Editing an antibody Fv against a thioesterase domain-containing protein

The target is a thioesterase domain-containing protein from Acetobacteraceae.

Target sequence: MALGTAEFDPVTAGWSEREAGGFTDLVGPLWARRDSEGWAYGLLAGPQHANVHGIVHGGMLMTLIDNALGLTVWEATGRQPAVTMQLNTQFIAAARPGDFIEARGEVLRVARSVVFVRGVLSVRGETVLAADGVWKVIRSSNQK

Starting Fv: VH: QVQLVQSGAEVKKPGASVKVSCKASGYTFTTYDISWVRQAPGQGLEWMGVIIIGEPNKYAQKLQGRVTMTTDTSTSTAYMELRSLRSDDTAVYYCARDFLGSLDVWGQGTTVTVSS VL: DIQMTQSPSSLSASVGDRVTITCRASEDGDITVSWYQQKPGKAPKLLIYADSKLQTGVPSRFSGSGSGTDFTLTISSLQPEDFATYYCQQDQYPETFGQGTKLEIK

All structures and binding outcomes here were computed, not measured.

The first step put leucine in place of H:Thr30, a CDR-H1 residue that grazed the target's Leu108 and Arg109. (H: and L: mark the binder's heavy and light chains, each numbered sequentially; unprefixed residues are the target's.) With this edit, binding was predicted to be poorer. The variant could not be placed reliably on the target, leaving no contacts to explain the loss. The starting design remained the running best.

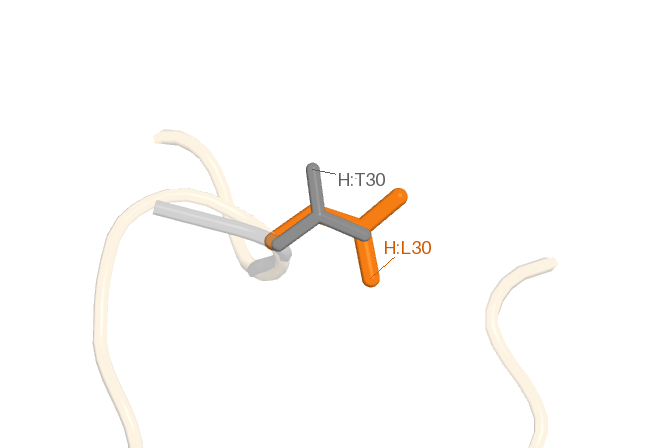
Leucine in place of H:Thr30, with no target residue near enough to draw; close-ups show the old side chain in gray, the new in orange and target residues in blue. Here and below, any dashes link polar atoms that lie close in one sampled model; the text counts only contacts that most of the models share.

The second step tried arginine in place of H:Tyr32, which rested against Val110 on a target strand. In this binder, arginine reduced predicted binding and was dropped. Again the modelled pose was uncertain. A positive charge was plausibly a poor substitute for an aromatic ring beside a valine, especially with Arg109 next door.

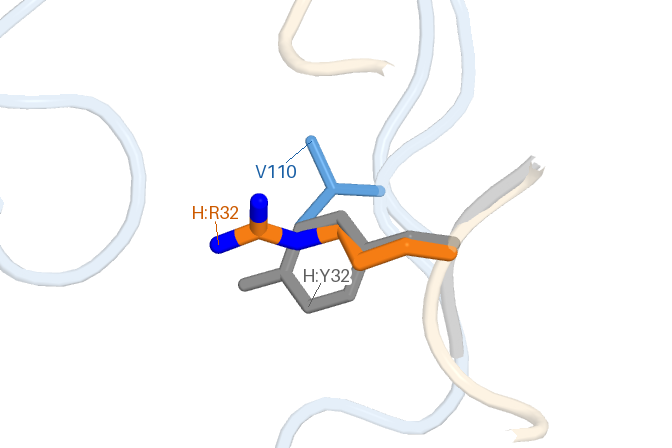
Arginine in place of H:Tyr32, shown with Val110.

Step three put lysine in place of L:Ser52, a CDR-L2 residue with no consistent target contact. Against the running best, predicted binding was a tie. The lysine just reached Ser140, apparently too lightly to matter, and serine stayed.

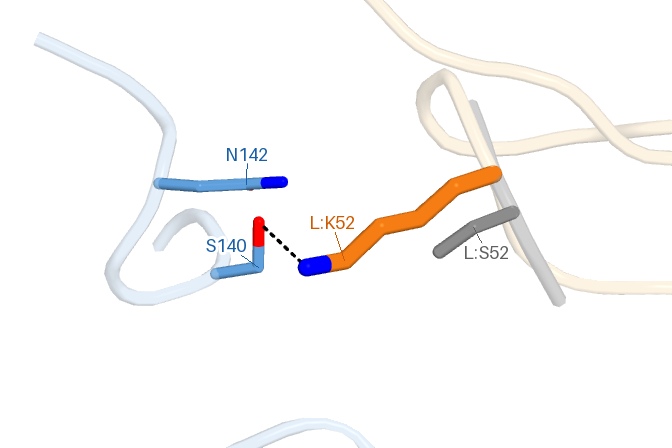
Lysine in place of L:Ser52, shown with Ser140 and Asn142.

Step four used aspartate in place of L:Glu95, which made a salt bridge from CDR-L3 to Arg112 in a target loop. What this did, basically, was boost predicted binding, and the variant became the running best. Aspartate made the same salt bridge, so the contacts alone did not explain the gain. Its shorter side chain may have held the charge in position with less flexibility to give up.

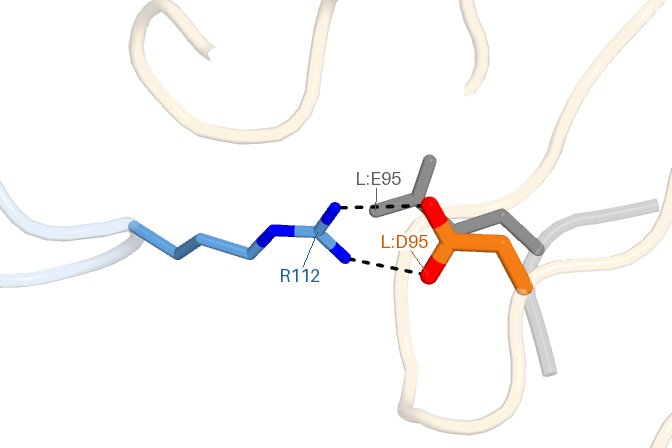
Aspartate in place of L:Glu95, shown with Arg112.

Step five combined aspartate in place of H:Thr31 with glycine in place of H:Glu55. The threonine's backbone hydrogen-bonded to that of Val110, and the CDR-H2 glutamate formed a salt bridge with Arg109. Carrying both edits, the binder was severely impaired in predicted binding, and neither was kept. No trustworthy pose emerged. Losing the salt bridge or disturbing the backbone pairing could have hurt, but the two effects could not be separated.

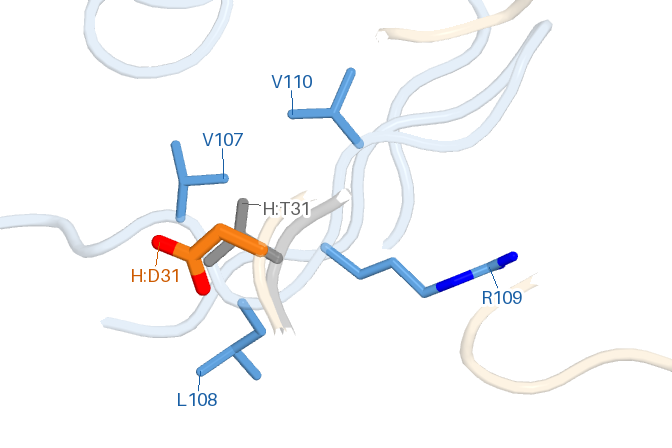
Aspartate in place of H:Thr31, with the variant overlaid on the earlier pose beside Val107, Leu108, Arg109 and Val110.

Step six tried alanine in place of L:Asp95, the salt-bridge partner of Arg112. For this variant, the modelled association was disfavored relative to the running best, so aspartate stayed. Alanine made no lasting contact, and Arg112 also lost its salt bridge with H:Asp98 and its hydrogen bond with L:Tyr93. A new hydrogen bond from L:Lys53 to the Arg79 backbone did not compensate. The acid at this position probably helped hold Arg112 where its other partners could reach it.

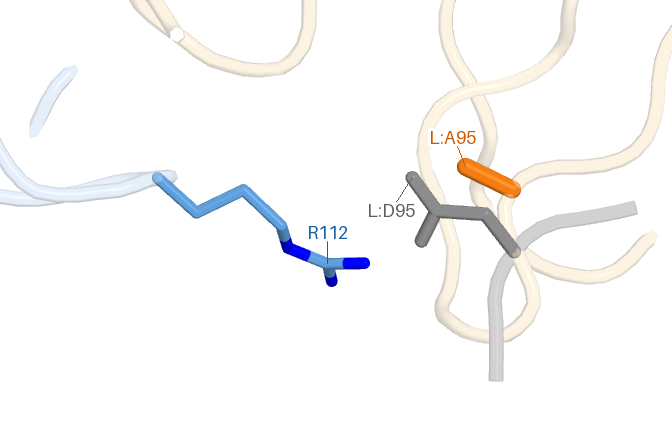
Alanine in place of L:Asp95, shown with Arg112.

Step seven put glutamate in place of L:Asp30, a CDR-L1 residue whose backbone hydrogen-bonded to Arg139. With this edit, binding was expected to be comparable, and the running best stood. Glutamate only brushed Arg139, which suggested that the hydrogen bond contributed little.

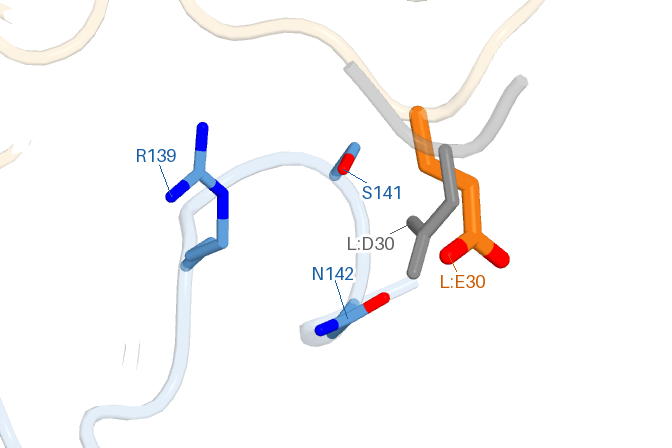
Glutamate in place of L:Asp30, shown with Arg139, Ser141 and Asn142.

Step eight tried tryptophan in place of H:Phe99, which lay in CDR-H3 against Thr77 at the end of a target helix. In this binder, tryptophan boosted predicted binding and was carried forward. It kept the Thr77 contact, extended to Gly78 and hydrogen-bonded to the Ala76 backbone. L:Tyr49 also gained packing and a hydrogen bond at Gly78, while H:Thr31 settled against Arg109. Helix ends often expose backbone carbonyls, so the likely advantage was a larger ring with an NH donor, which phenylalanine lacks.

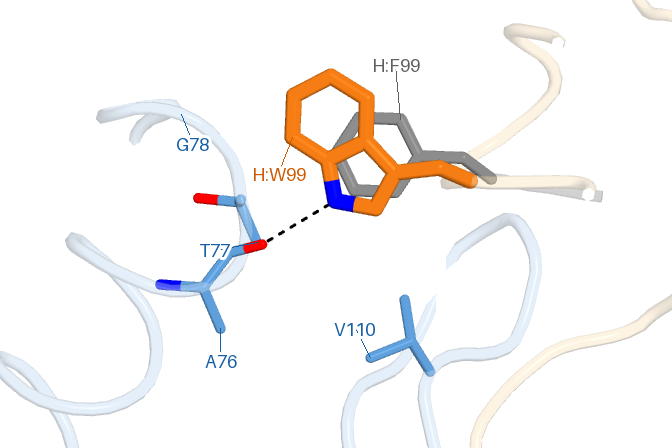
Tryptophan in place of H:Phe99, shown with Ala76, Thr77, Gly78 and Val110.

Step nine put serine in place of H:Glu55, which in this running best no longer had a stable target contact. In predicted binding, the running best held a large advantage and was retained. Serine found no steady partner either, but the binder shifted on the target and L:Tyr49 lost its packing against Gly78. Direct contacts did not account for so large a drop. The glutamate may have offered longer-range attraction to this arginine-rich surface, which would also fit the earlier variant with glycine here.

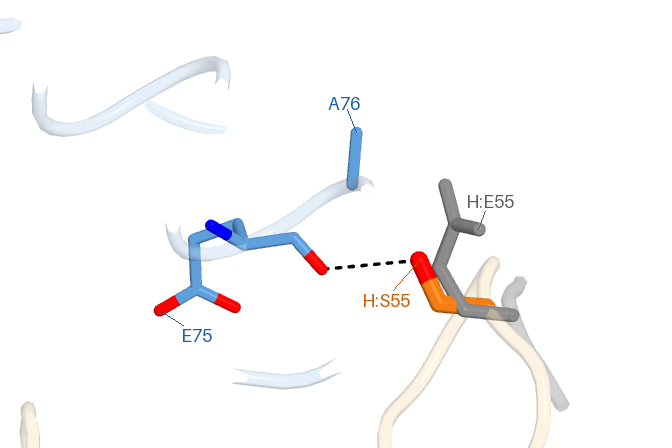
Serine in place of H:Glu55, with the old binder overlaid on the new pose beside Glu75 and Ala76.

Step ten used glutamine in place of H:Gly101, a CDR-H3 residue in slight contact with Arg112. What glutamine did was sharply reduce predicted binding, and it was discarded. It did lie against Arg112, so more contact was no guarantee of a gain. A side chain here may have crowded the arginine or strained a loop shape that relied on glycine.

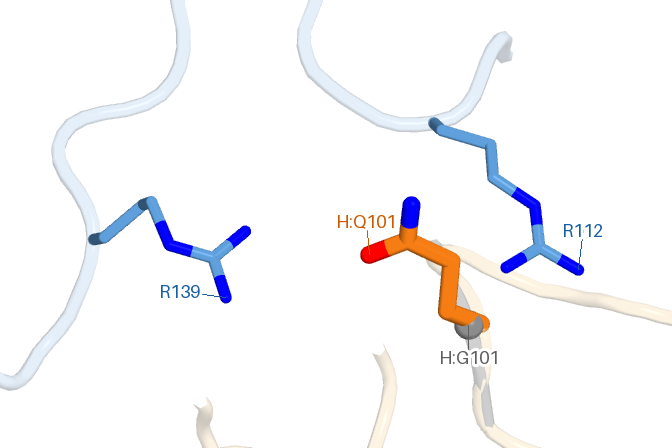
Glutamine in place of H:Gly101, shown with Arg112 and Arg139.

Step eleven paired glutamate in place of H:Ile52, which grazed Arg109, with tryptophan in place of L:Thr32, which hydrogen-bonded to Arg139. Carrying both, the binder was improved in predicted binding and became the running best. The glutamate had no steady contact, while the tryptophan lay against Gln80 and Arg139. L:Lys53 left the Gln80 side chain and took over from L:Tyr49 in hydrogen-bonding to the Gly78 backbone, and H:Thr31 lost its packing with Arg109. A broad ring suits the flat ends of glutamine and arginine, but the added negative charge could also have helped, so neither edit could be credited alone.

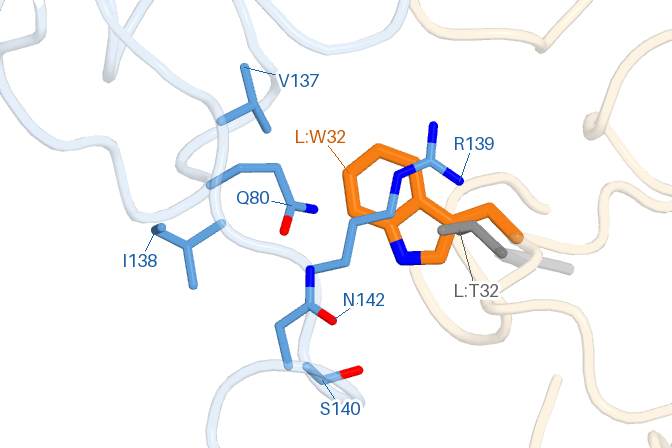
Tryptophan in place of L:Thr32, shown with Gln80, Val137, Ile138, Arg139, Ser140 and Asn142.

Step twelve tried glycine in place of L:Ala50, which lightly touched Gln80 from CDR-L2. For this variant, the predicted association was on par with the running best, and alanine stayed. Glycine touched Gln80 just as lightly, while L:Asp30 gained packing with Arg139 and L:Lys53 with Gln80. The methyl group seemed to matter little.

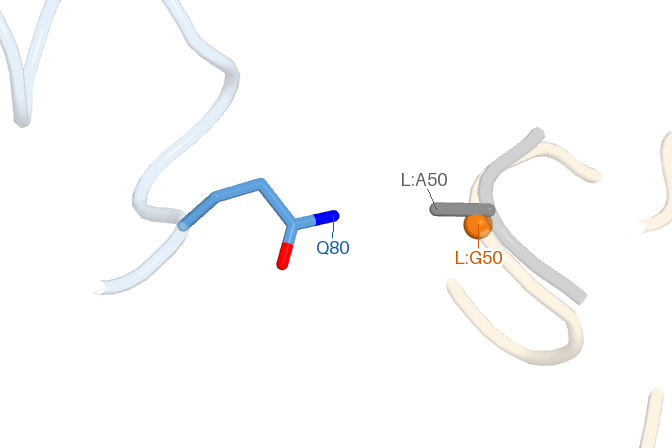
Glycine in place of L:Ala50, shown with Gln80.

Step thirteen put valine in place of H:Asp98, which formed a salt bridge from CDR-H3 to Arg112. With valine there, binding was predicted to be poorer, and the edit was dropped. Valine had no consistent contact, and H:Leu100 came away from Val110, although L:Lys53 gained a hydrogen bond to Gln80. Removing the acid probably cost both the charge pairing and some of the loop's positioning.

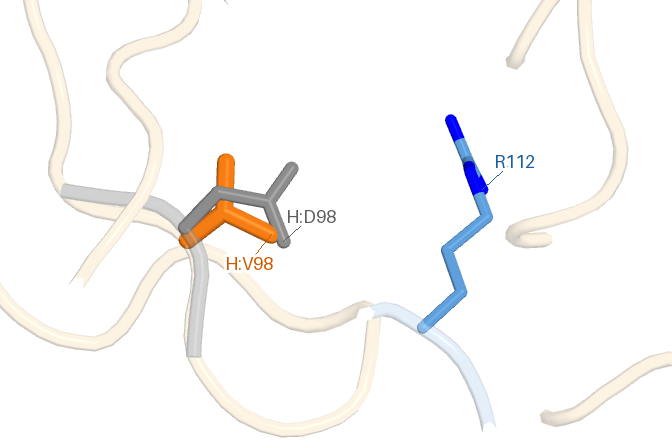
Valine in place of H:Asp98, shown with Arg112.

Step fourteen tried tyrosine in place of L:Asp91, a CDR-L3 residue with a backbone hydrogen bond to Arg112 and a salt bridge to Arg139. In this binder, tyrosine reduced predicted binding and was not kept. The backbone bond survived, but the salt bridge went, as did the contacts of L:Asp30 with Ser141, L:Trp32 with Gln80 and L:Lys53 with Gly78. New ones from L:Ile31 to Arg139 and from L:Tyr49 to Gly78 and Gln80 did not make up for them. The bulky neutral ring likely left Arg139 without its counter-charge and displaced nearby residues.

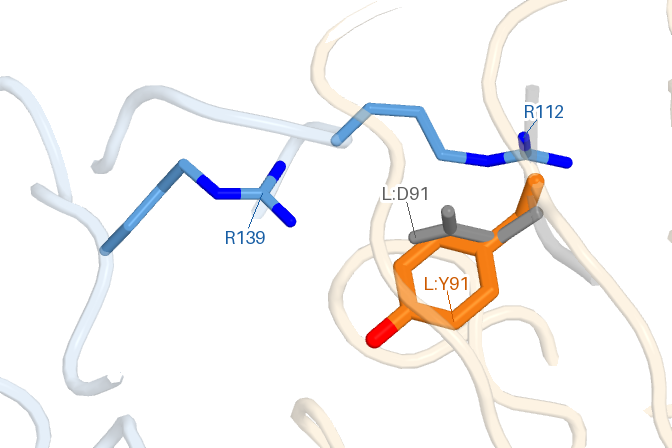
Tyrosine in place of L:Asp91, shown with Arg112 and Arg139.

Step fifteen combined serine in place of H:Thr30, which skimmed Leu108 and Arg109, with aspartate in place of H:Ser35, which skimmed Arg112. The pair against the running best was a tie in predicted binding, so neither was adopted. Serine kept the same light contacts, and aspartate formed a salt bridge with Arg112. L:Lys53 gained packing with Gln80, while L:Asp30 lost its bond to Ser141. Arg112 may already have had enough acidic partners, though the two edits could also have offset each other.

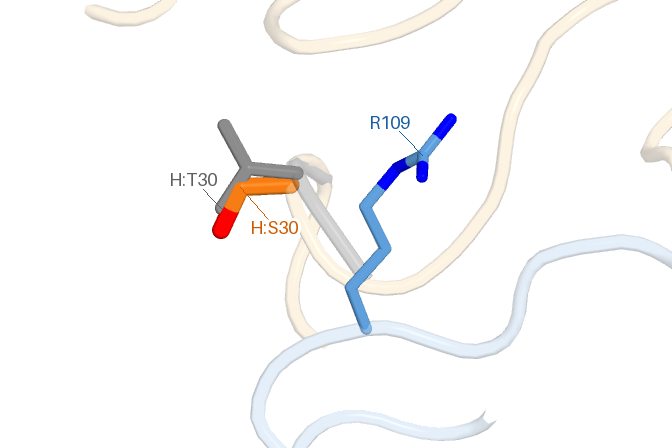
Serine in place of H:Thr30, shown with Arg109.

Step sixteen used leucine in place of L:Trp32, which lay against Gln80 and Arg139. What leucine did was reduce predicted binding, so tryptophan stayed. Leucine reached only Arg139. L:Lys53 traded its hydrogen bonds to the Gly78 and Arg79 backbone for packing with Gln80, and the L:Asp30 backbone bonded to Arg139. The ring's breadth seemed to matter more than hydrophobicity alone, though this did not settle its share of the gain in step eleven.

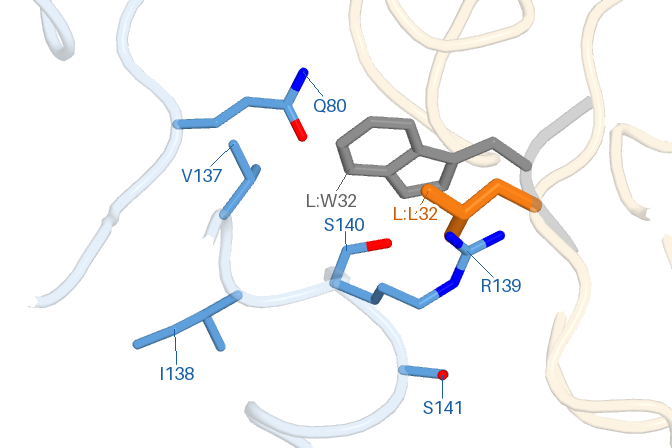
Leucine in place of L:Trp32, shown with Gln80, Val137, Ile138, Arg139, Ser140 and Ser141.

Step seventeen put aspartate in place of H:Gly101, which lay at the edge of Arg112. Carrying this edit, the binder was greatly impaired in predicted binding, and glycine stayed. Aspartate pressed against Arg112 and formed salt bridges with it and Arg139, but H:Leu100 lost its contact with Val110. Since neutral glutamine had also fared very badly, the likelier problem was having a side chain here at all, even one of complementary charge.

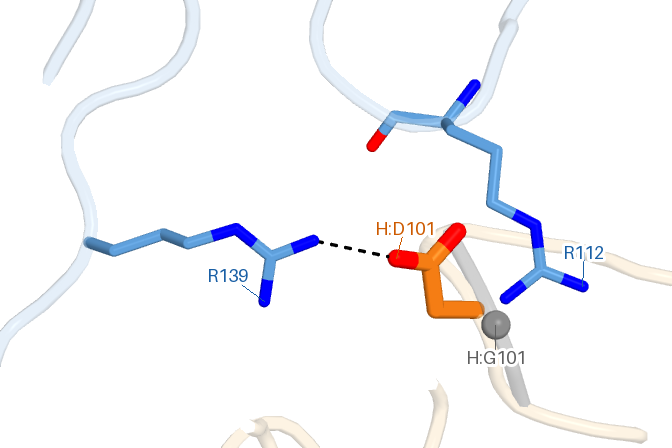
Aspartate in place of H:Gly101, shown with Arg112 and Arg139.

The overall best was the design from step eleven, carrying H:Glu52, H:Trp99, L:Trp32 and L:Asp95. It was predicted to bind far better than the start, and its interface was modelled with confidence.

Final Fv: VH: QVQLVQSGAEVKKPGASVKVSCKASGYTFTTYDISWVRQAPGQGLEWMGVIEIGEPNKYAQKLQGRVTMTTDTSTSTAYMELRSLRSDDTAVYYCARDWLGSLDVWGQGTTVTVSS VL: DIQMTQSPSSLSASVGDRVTITCRASEDGDIWVSWYQQKPGKAPKLLIYADSKLQTGVPSRFSGSGSGTDFTLTISSLQPEDFATYYCQQDQYPDTFGQGTKLEIK

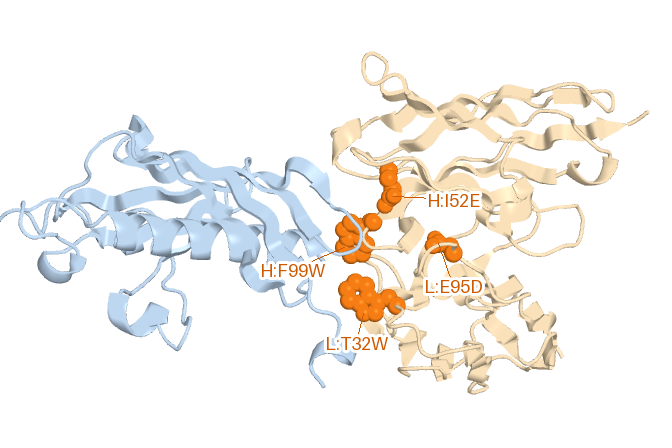
The whole final complex, with the target in pale blue, the binder in pale orange and the side chains that differ from the start as orange spheres.

For this target, the predictions favored short acidic side chains facing the arginines: H:Asp98 and L:Asp95 at Arg112, and L:Asp91 at Arg139. L:Tyr93 added packing and a hydrogen bond at Arg112. They also favored broad aromatic rings, with H:Trp99 covering Thr77 and Gly78 while bonding to the Ala76 backbone, and L:Trp32 spanning Gln80 and Arg139. Beside these, L:Lys53 bonded to the backbone of Gly78 and Arg79. Along the target strand, the favored design had H:Tyr32 and H:Leu100 providing nonpolar contact with Val110, H:Thr31 pairing with its backbone and H:Ile53 resting against Arg109.

The predictions argued against neutralizing those aspartates or H:Glu55, even where the latter had no direct partner. They also disfavored arginine at heavy position 32, leucine at heavy position 30 or light position 32, and either replacement tried for H:Gly101. The edits at light positions 30, 50 and 52 made little difference, and the variants that added further salt bridges to Arg112 brought no predicted gain.